Engineer: How does a binder grip a helical surface where charged side chains lie beside greasy ones? Charges need partners to repay the loss of water, while hydrocarbon needs a close-fitting cover. Our target is an addiction module component from Hydrotalea, possibly just one domain: MSLFTEETLILYLYQETEPKLTREIEAALEDDIFLQEKLKMLQRSIKQLERLKNQSKLPREESVKSILAYAKKHAKK

The starting nanobody, numbered sequentially along its chain, is: QVQLQESGGGLVQAGGSLRLSCAASERIDSIYAVGWFRQAPGREREFLAQIRRFGGFTYYAESVKDRTTISRDNAKNTVYLEMNNLNADDTGIYFCAAEPRASSDPTANYQYWGQGTQVTVSS

The two are predicted to dock like this:
């Protein structure tokens, strides 16, 4: 199972993780299909939220919480 | 082993555009990174663009970022490089390269390289 929080994965998707953490996340993604699926779910949720709310280009703390809430409410896995 | 084959090179007029293709022997959605490089006569090989497997992130060399696009088509198993507003300095051999897996090692290495495709920009 993943050692990374969903919040950390959201930061990764916005390219806001430090280079060392980015490499660790990507190395983990290579071998963890559950982590890959979670990343896909978060990415879909970000895209849908941005379409609906015209979200800012950079994540804010409230935006992260909104993405997580949306993903949990609408996730199919 | 990842085998890569570039296509789409040739003679292009100054001010024109190019679209290069990189076909891979492995599924491109399982390759961590595919990059494009070029080498002009008498110059060192230079990075142009990269596309990553996770997140779909793209990265561009600053010198070309405003006129270059890297993309992939998983159905065609191909990575593309598009470049607009060409000039004579864009003449050279264009290579695609692959890094098959991400690692926590900070040294990024493209392990597999295509043969290259010649692009010549005429004035």
């Amino acid at each position: 199972m993943s050692l990374f929080t969903e919040e950390t994965l959201i930061l990764y998707l916005y390219q806001e993780t430090e280079p060392k953490l980015t490499r660790e996340i990507e190395a983990a993604l290579e071998d963890d299909i559950f982590l890959q699926e979670k990343l896909k779910m978060l990415q879909r949720s970000i895209k849908q939220l941005e379409r609906l709310k015209n979200q800012s280009k950079l994540p804010r703390e409230e935006s992260v919480k909104s993405i997580l809430a949306y993903a949990k409410k609408h996730a199919k896995k | 082993q990842v085998q890569l084959q570039e296509s789409g090179g040739g003679l292009v007029q100054a001010g024109g555009s190019l679209r290069l293709s990189c076909a891979a022997s492995e599924r491109i959605d399982s390759i961590y990174a595919v990059g494009w490089f070029r080498q002009a006569p008498g110059r060192e090989r230079e990075f142009l663009a990269q596309i990553r497997r996770f997140g779909g992130f793209t990265y561009y060399a600053e010198s070309v970022k405003d006129r270059t696009t890297i993309s992939r088509d998983n159905a065609k198993n191909t990575v593309y490089l598009e470049m607009n507003n060409l000039n004579a300095d864009d003449t050279g051999i264009y290579f695609c390269a692959a890094e098959p897996r991400a690692s926590s090692d900070p040294t990024a290495n493209y392990q597999y390289w295509g043969q290259g495709t010649q692009v010549t920009v005429s004035s």

Analyst: Its CDR2 loop spans both kinds of surface, while CDR1 and CDR3 lie along the target's charged stretch from Arg23 to Asp31. Every structure and outcome here is a computed prediction, not a laboratory measurement.

Engineer: What comes of methionine in place of Gly55 in CDR2, with proline in place of Ala102 in CDR3?

Analyst: The pair is predicted to weaken binding. Met55 trades a backbone hydrogen bond to target Gln43 for packing on Leu13. Pro102, lacking an amide hydrogen, loses the backbone bond to target Glu30, and the binder's Arg101 also lets go of Glu30. Either mutation could be responsible, and neither stays.

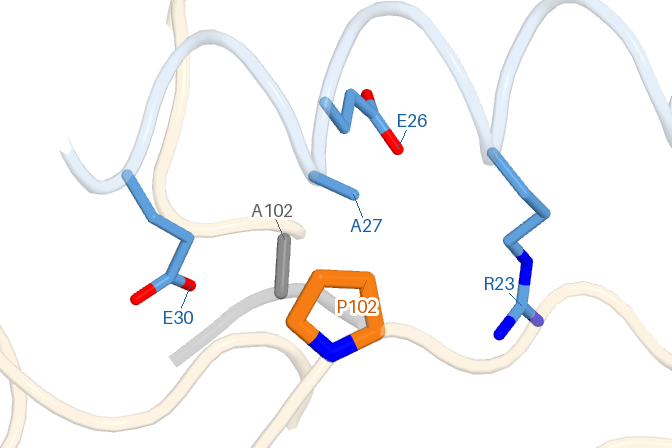
Proline in place of Ala102 near Arg23, Glu26, Ala27 and Glu30, with the old side chain gray, the new orange and target residues blue. Throughout, dashed lines are the polar contacts of just the one model drawn; a bond that most other predictions lack is treated as absent in the text.

Engineer: And aspartate in place of Phe54, in CDR2?

Analyst: Predicted affinity is far lower, and no reliable pose emerges. Phe54 rests against target Leu29, Glu30 and Gln36, its backbone bonding to Tyr12. Aspartate probably fails by removing that cover and bringing negative charge beside Glu30.

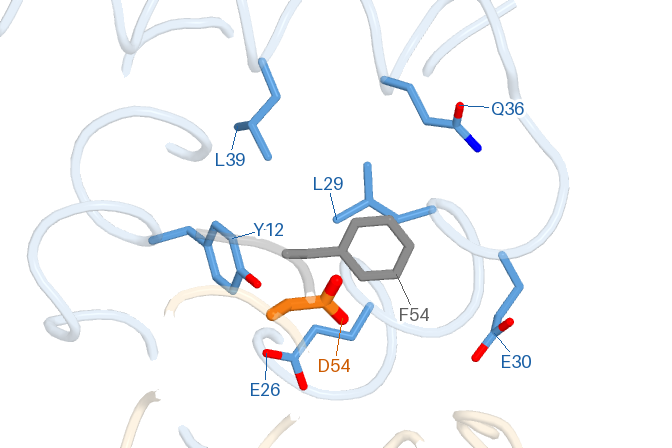
Aspartate in place of Phe54, with target Tyr12, Leu29, Glu30 and Gln36.

Engineer: What about valine in place of Tyr59, also in CDR2?

Analyst: Predicted binding is about the same. Tyrosine's hydrogen bond to target Gln15 disappears and valine finds no lasting partner, so that bond seems dispensable. The starting design remains the running best.

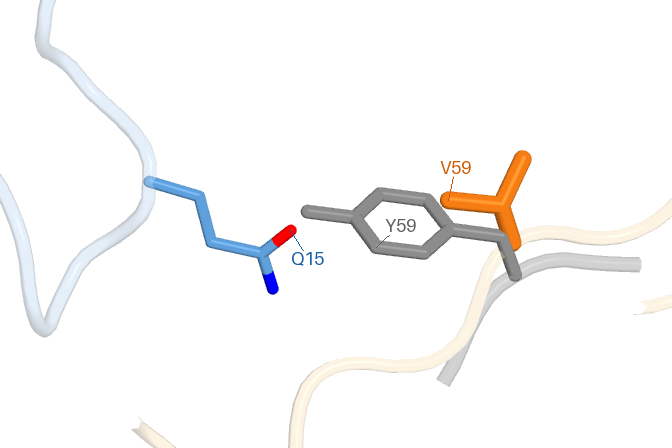
Valine in place of Tyr59, with target Gln15.

Engineer: Suppose CDR3 has arginine in place of Ser103.

Analyst: Predicted affinity hardly moves. Serine only grazes target Arg23 and Ala27, and arginine makes no consistent contact, so its charge apparently goes unused. Serine stays.

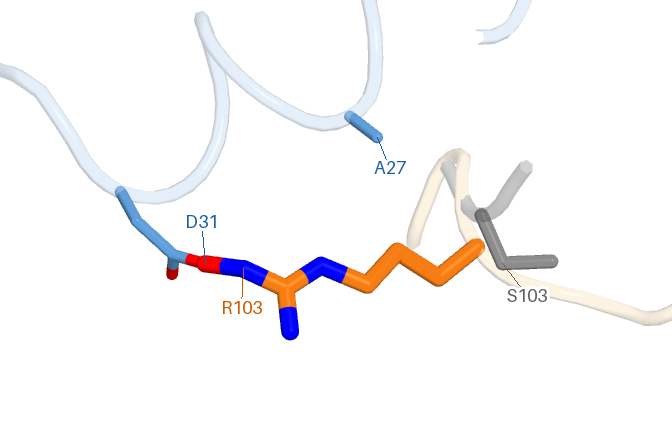
Arginine in place of Ser103, with target Ala27 and Asp31.

Engineer: How about proline in place of Arg101 and isoleucine in place of Asp105, both in CDR3?

Analyst: That design is predicted to bind far more weakly, with no dependable placement on the target. Arg101 forms salt bridges with target Glu30 and Asp31, whereas Asp105 merely brushes Arg23. Losing the bridges is the likelier cause, though this round cannot separate the mutations.

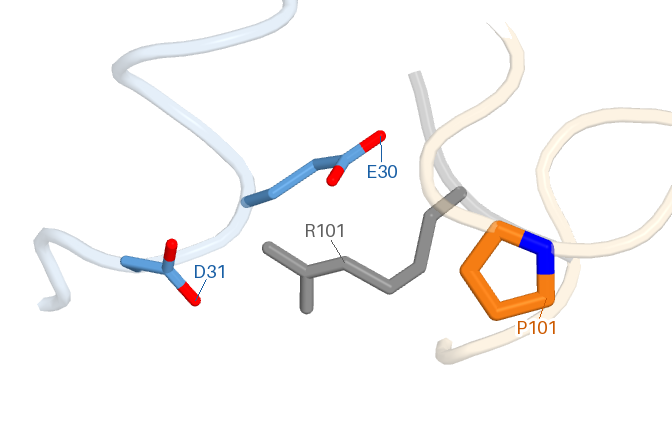
Proline in place of Arg101, with target Glu30 and Asp31.

Engineer: What does phenylalanine in place of Gly55 do?

Analyst: It is predicted to strengthen binding, and becomes the running best. Glycine offers only its backbone bond to Gln43, but the ring lies against target Tyr12, Leu13, Leu39 and Gln43. Covering this largely hydrophobic patch seems to outweigh losing the bond from binder Tyr59 to Gln15 and having binder Arg52 near the like-charged target Arg23.

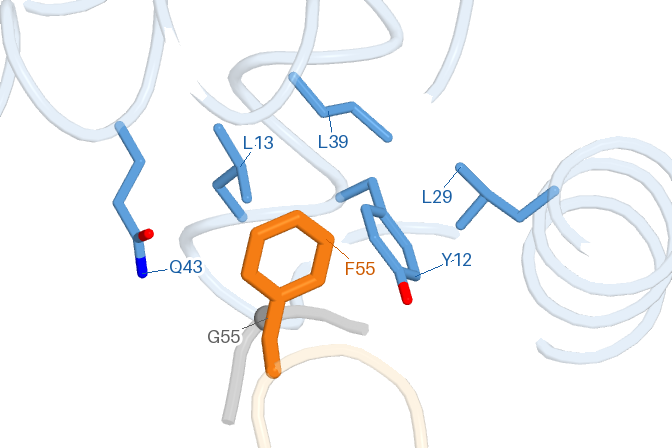
Phenylalanine in place of Gly55, with target Tyr12, Leu13, Leu39 and Gln43.

Engineer: On that background, what about leucine in place of Phe54 and proline in place of Phe57, in CDR2?

Analyst: Predicted affinity is much lower, and the pose becomes uncertain. Phe54 covers target Glu26, Leu29 and Glu30, while Phe57 covers Tyr12, Leu13 and Gln15. Both broad rings go at once and proline may distort the loop, so the blame cannot be divided.

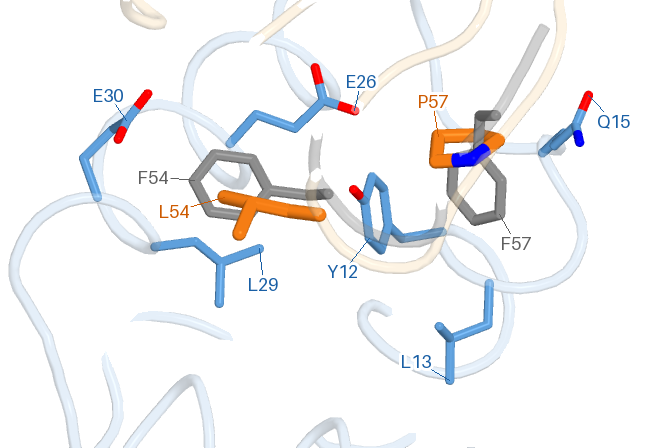
Leucine in place of Phe54 and proline in place of Phe57, with target Tyr12, Leu13, Gln15, Glu26, Leu29 and Glu30.

Engineer: And isoleucine in place of Val34 in CDR1, with threonine in place of Ser103?

Analyst: Together they are predicted to bind more tightly, and both enter the running best. The contacts don't explain why. Neither residue at position 34 steadily touches the target, and Thr103 only skims Arg23 and Ala27, where serine by now has a backbone bond to Arg23. Neither mutation can be credited alone.

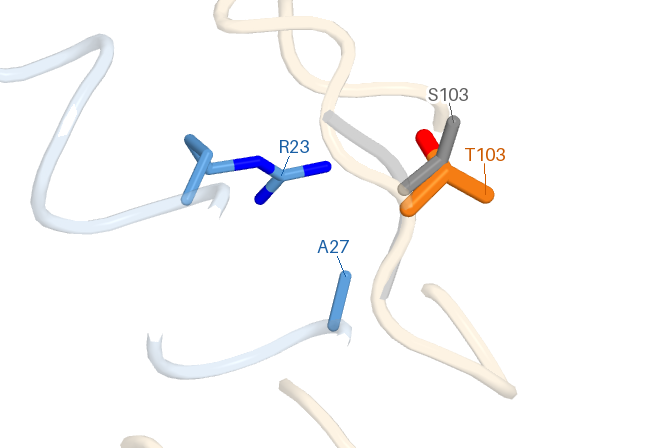
Threonine in place of Ser103, with target Arg23 and Ala27.

Engineer: What happens with glycine back in place of Phe55?

Analyst: The reversal is predicted to bind worse. Backbone bonds return, from Gly55 to target Gln43 and from Phe54 to target Tyr12, but they apparently cannot replace the ring's packing.

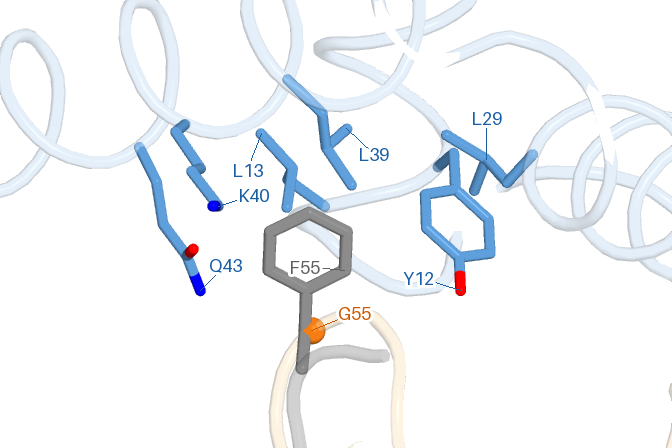
Glycine in place of Phe55, with target Tyr12, Leu13, Leu39 and Gln43.

Engineer: And isoleucine in place of Phe55?

Analyst: It is predicted to bind far worse. Isoleucine still reaches target Tyr12, Leu13 and Leu39, losing only Gln43, which hardly explains so large a drop. Its branching next to the backbone may suit this loop poorly.

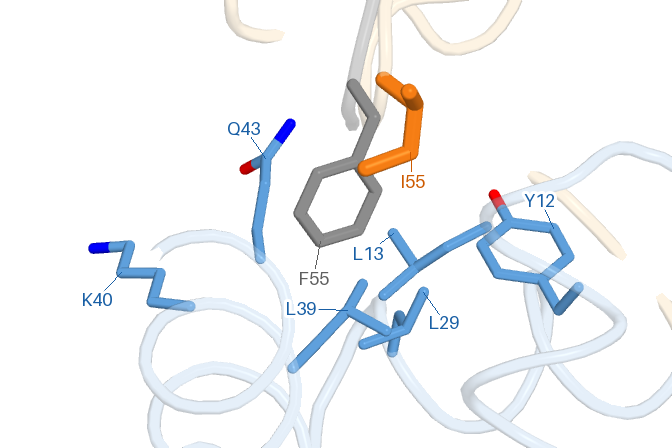
Isoleucine in place of Phe55, with target Tyr12, Leu13, Leu39 and Gln43.

Engineer: In CDR1, how does tryptophan in place of Tyr32 fare?

Analyst: Predicted affinity is lower. In the running best, tyrosine both hydrogen-bonds to and lies against target Arg23 and Glu26. Tryptophan keeps only the Glu26 bond, and the binder's Glu99 loses its salt bridge to Arg23. The larger ring probably disturbs this polar cluster.

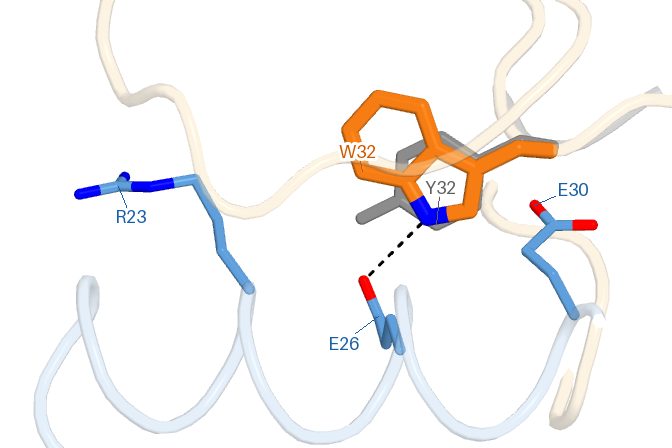
Tryptophan in place of Tyr32, with target Arg23 and Glu26.

Engineer: What about arginine in place of Ser104, in CDR3?

Analyst: Predicted binding is essentially unchanged, so serine stays. It sits against target Glu24, while arginine only glances off Arg23, Glu24 and Ala27. A nearby acid does not guarantee a salt bridge.

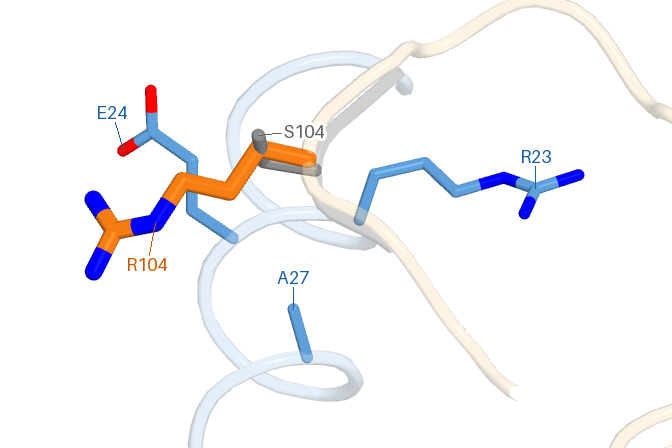
Arginine in place of Ser104, with target Arg23, Glu24 and Ala27.

Engineer: And leucine in place of Phe55?

Analyst: Leucine is predicted to weaken binding. Of the ring's partners it retains only target Leu13. Hydrophobicity alone seems insufficient here, and the flat aromatic shape probably matters.

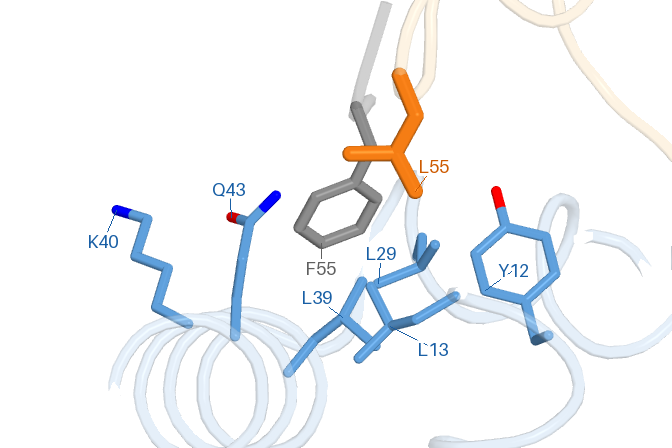
Leucine in place of Phe55, with target Tyr12, Leu13, Leu39 and Gln43.

Engineer: What does glycine in place of Ser104 do?

Analyst: Predicted affinity stays about level. Packing on target Glu24 fades to a light touch, while binder Ala102 picks up target Ala27. Position 104 looks tolerant, and the running best stands.

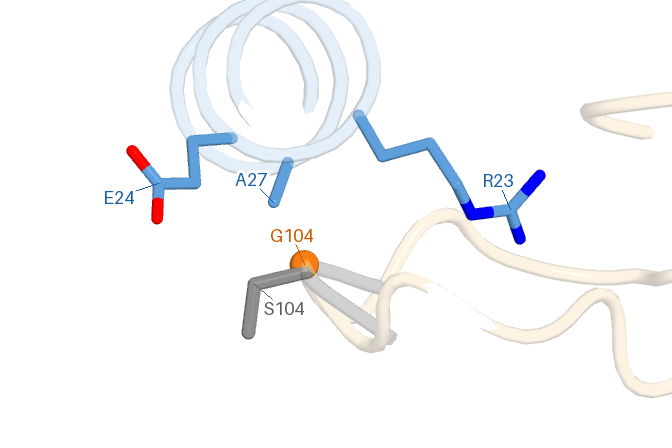
Glycine in place of Ser104, with target Arg23, Glu24 and Ala27.

Engineer: In CDR2, what about histidine in place of Arg53?

Analyst: That is predicted to bind more weakly. Arginine's salt bridge to target Glu30 goes, with nothing steady replacing it. Histidine is shorter and mostly uncharged at neutral pH, which likely makes it a poor partner.

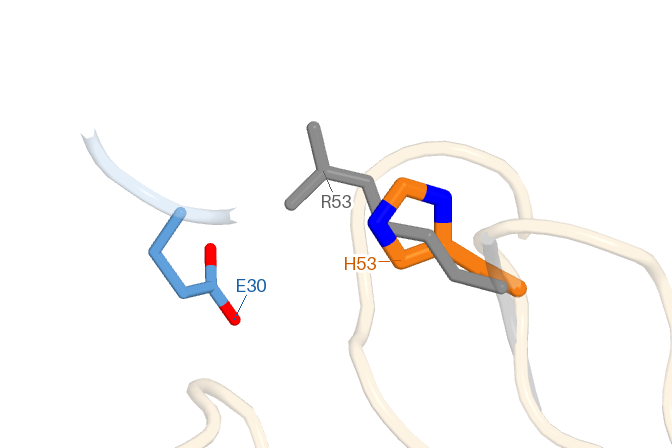
Histidine in place of Arg53, with target Glu30.

Engineer: And proline in place of Asp105?

Analyst: It makes little difference to predicted binding and is not carried forward. Aspartate's backbone bond to target Arg23, present in the running best, is lost. The binder's Ser104 and Pro106 settle against Arg23, perhaps compensating.

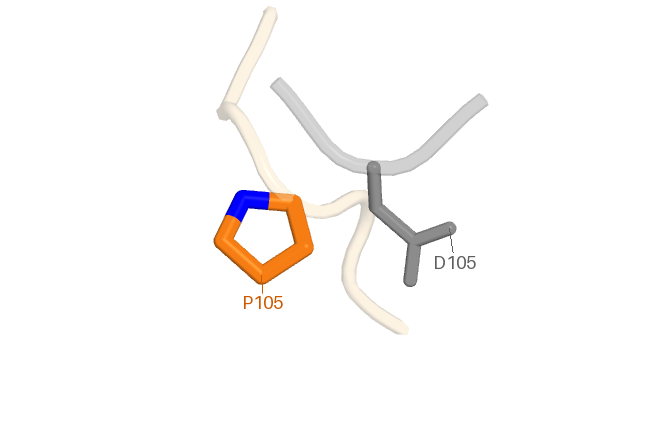
Proline in place of Asp105, with no target residue close enough to draw.

Engineer: How does phenylalanine in place of Ala102 fare?

Analyst: It is predicted to bind far more weakly. It keeps alanine's contacts with target Glu26 and Glu30 and adds Arg23 and Ala27. However, the binder's Tyr32 and Glu99 lose contacts with Arg23, and Phe54 leaves Glu26. The ring probably crowds its neighbors, so touching more of the target need not help.

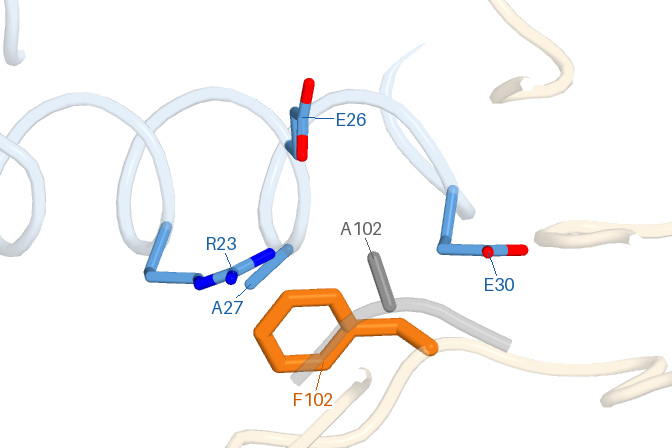
Phenylalanine in place of Ala102, with target Arg23, Glu26, Ala27 and Glu30.

Engineer: What about lysine in place of Arg53?

Analyst: Predicted affinity is higher, making this the running best. Lysine keeps the salt bridge to target Glu30, while binder Arg52 gains packing on Glu26 and Tyr32 loses packing on Arg23. Given the histidine result, positive charge seems important, and lysine's slimmer tip may leave its neighbor more room.

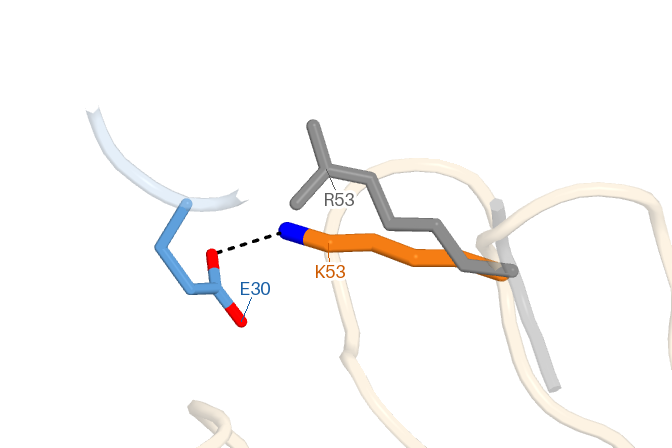
Lysine in place of Arg53, with target Glu30.

Engineer: Which design comes out best overall?

Analyst: That one, carrying Ile34, Lys53, Phe55 and Thr103. It is predicted to bind far more tightly than the start, with a confidently modelled interface: QVQLQESGGGLVQAGGSLRLSCAASERIDSIYAIGWFRQAPGREREFLAQIRKFFGFTYYAESVKDRTTISRDNAKNTVYLEMNNLNADDTGIYFCAAEPRATSDPTANYQYWGQGTQVTVSS

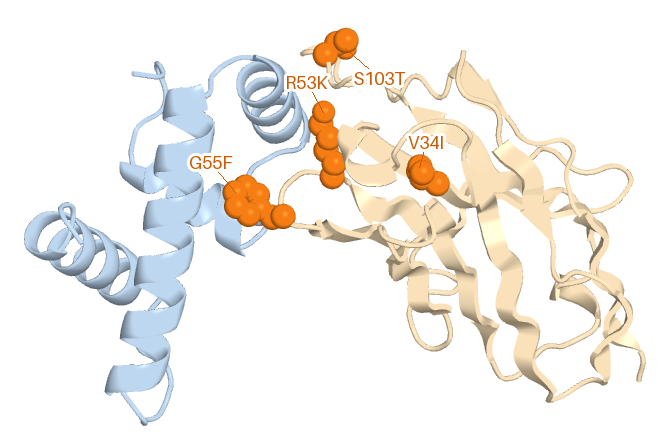
The final complex, with the target pale blue, the binder pale orange and side chains that differ from the start as orange spheres.

Engineer: So what does this target want from a binder?

Analyst: The predictions favor aromatic cover beside well-placed charges. Phe55 and Phe57 cover the patch around target Tyr12 and Leu13, and Phe54 covers Leu29. The binder's Arg52, Lys53 and Arg101 pair with target Glu26, Glu30 and Asp31 respectively, while its Glu99 pairs with Arg23. Tyrosine suits position 32, and small alanine suits 102, where the backbone bonds to Glu30. Ile34 and Thr103 are supported only as a pair, and positions 59, 104 and 105 tolerate the single mutations tried.

The predictions argue against an acid at 54, glycine or branched aliphatic side chains at 55, histidine at 53, and extra bulk at 32 or 102. Proline at 57, 101 or 102 is suspect too, though each appears only alongside another mutation.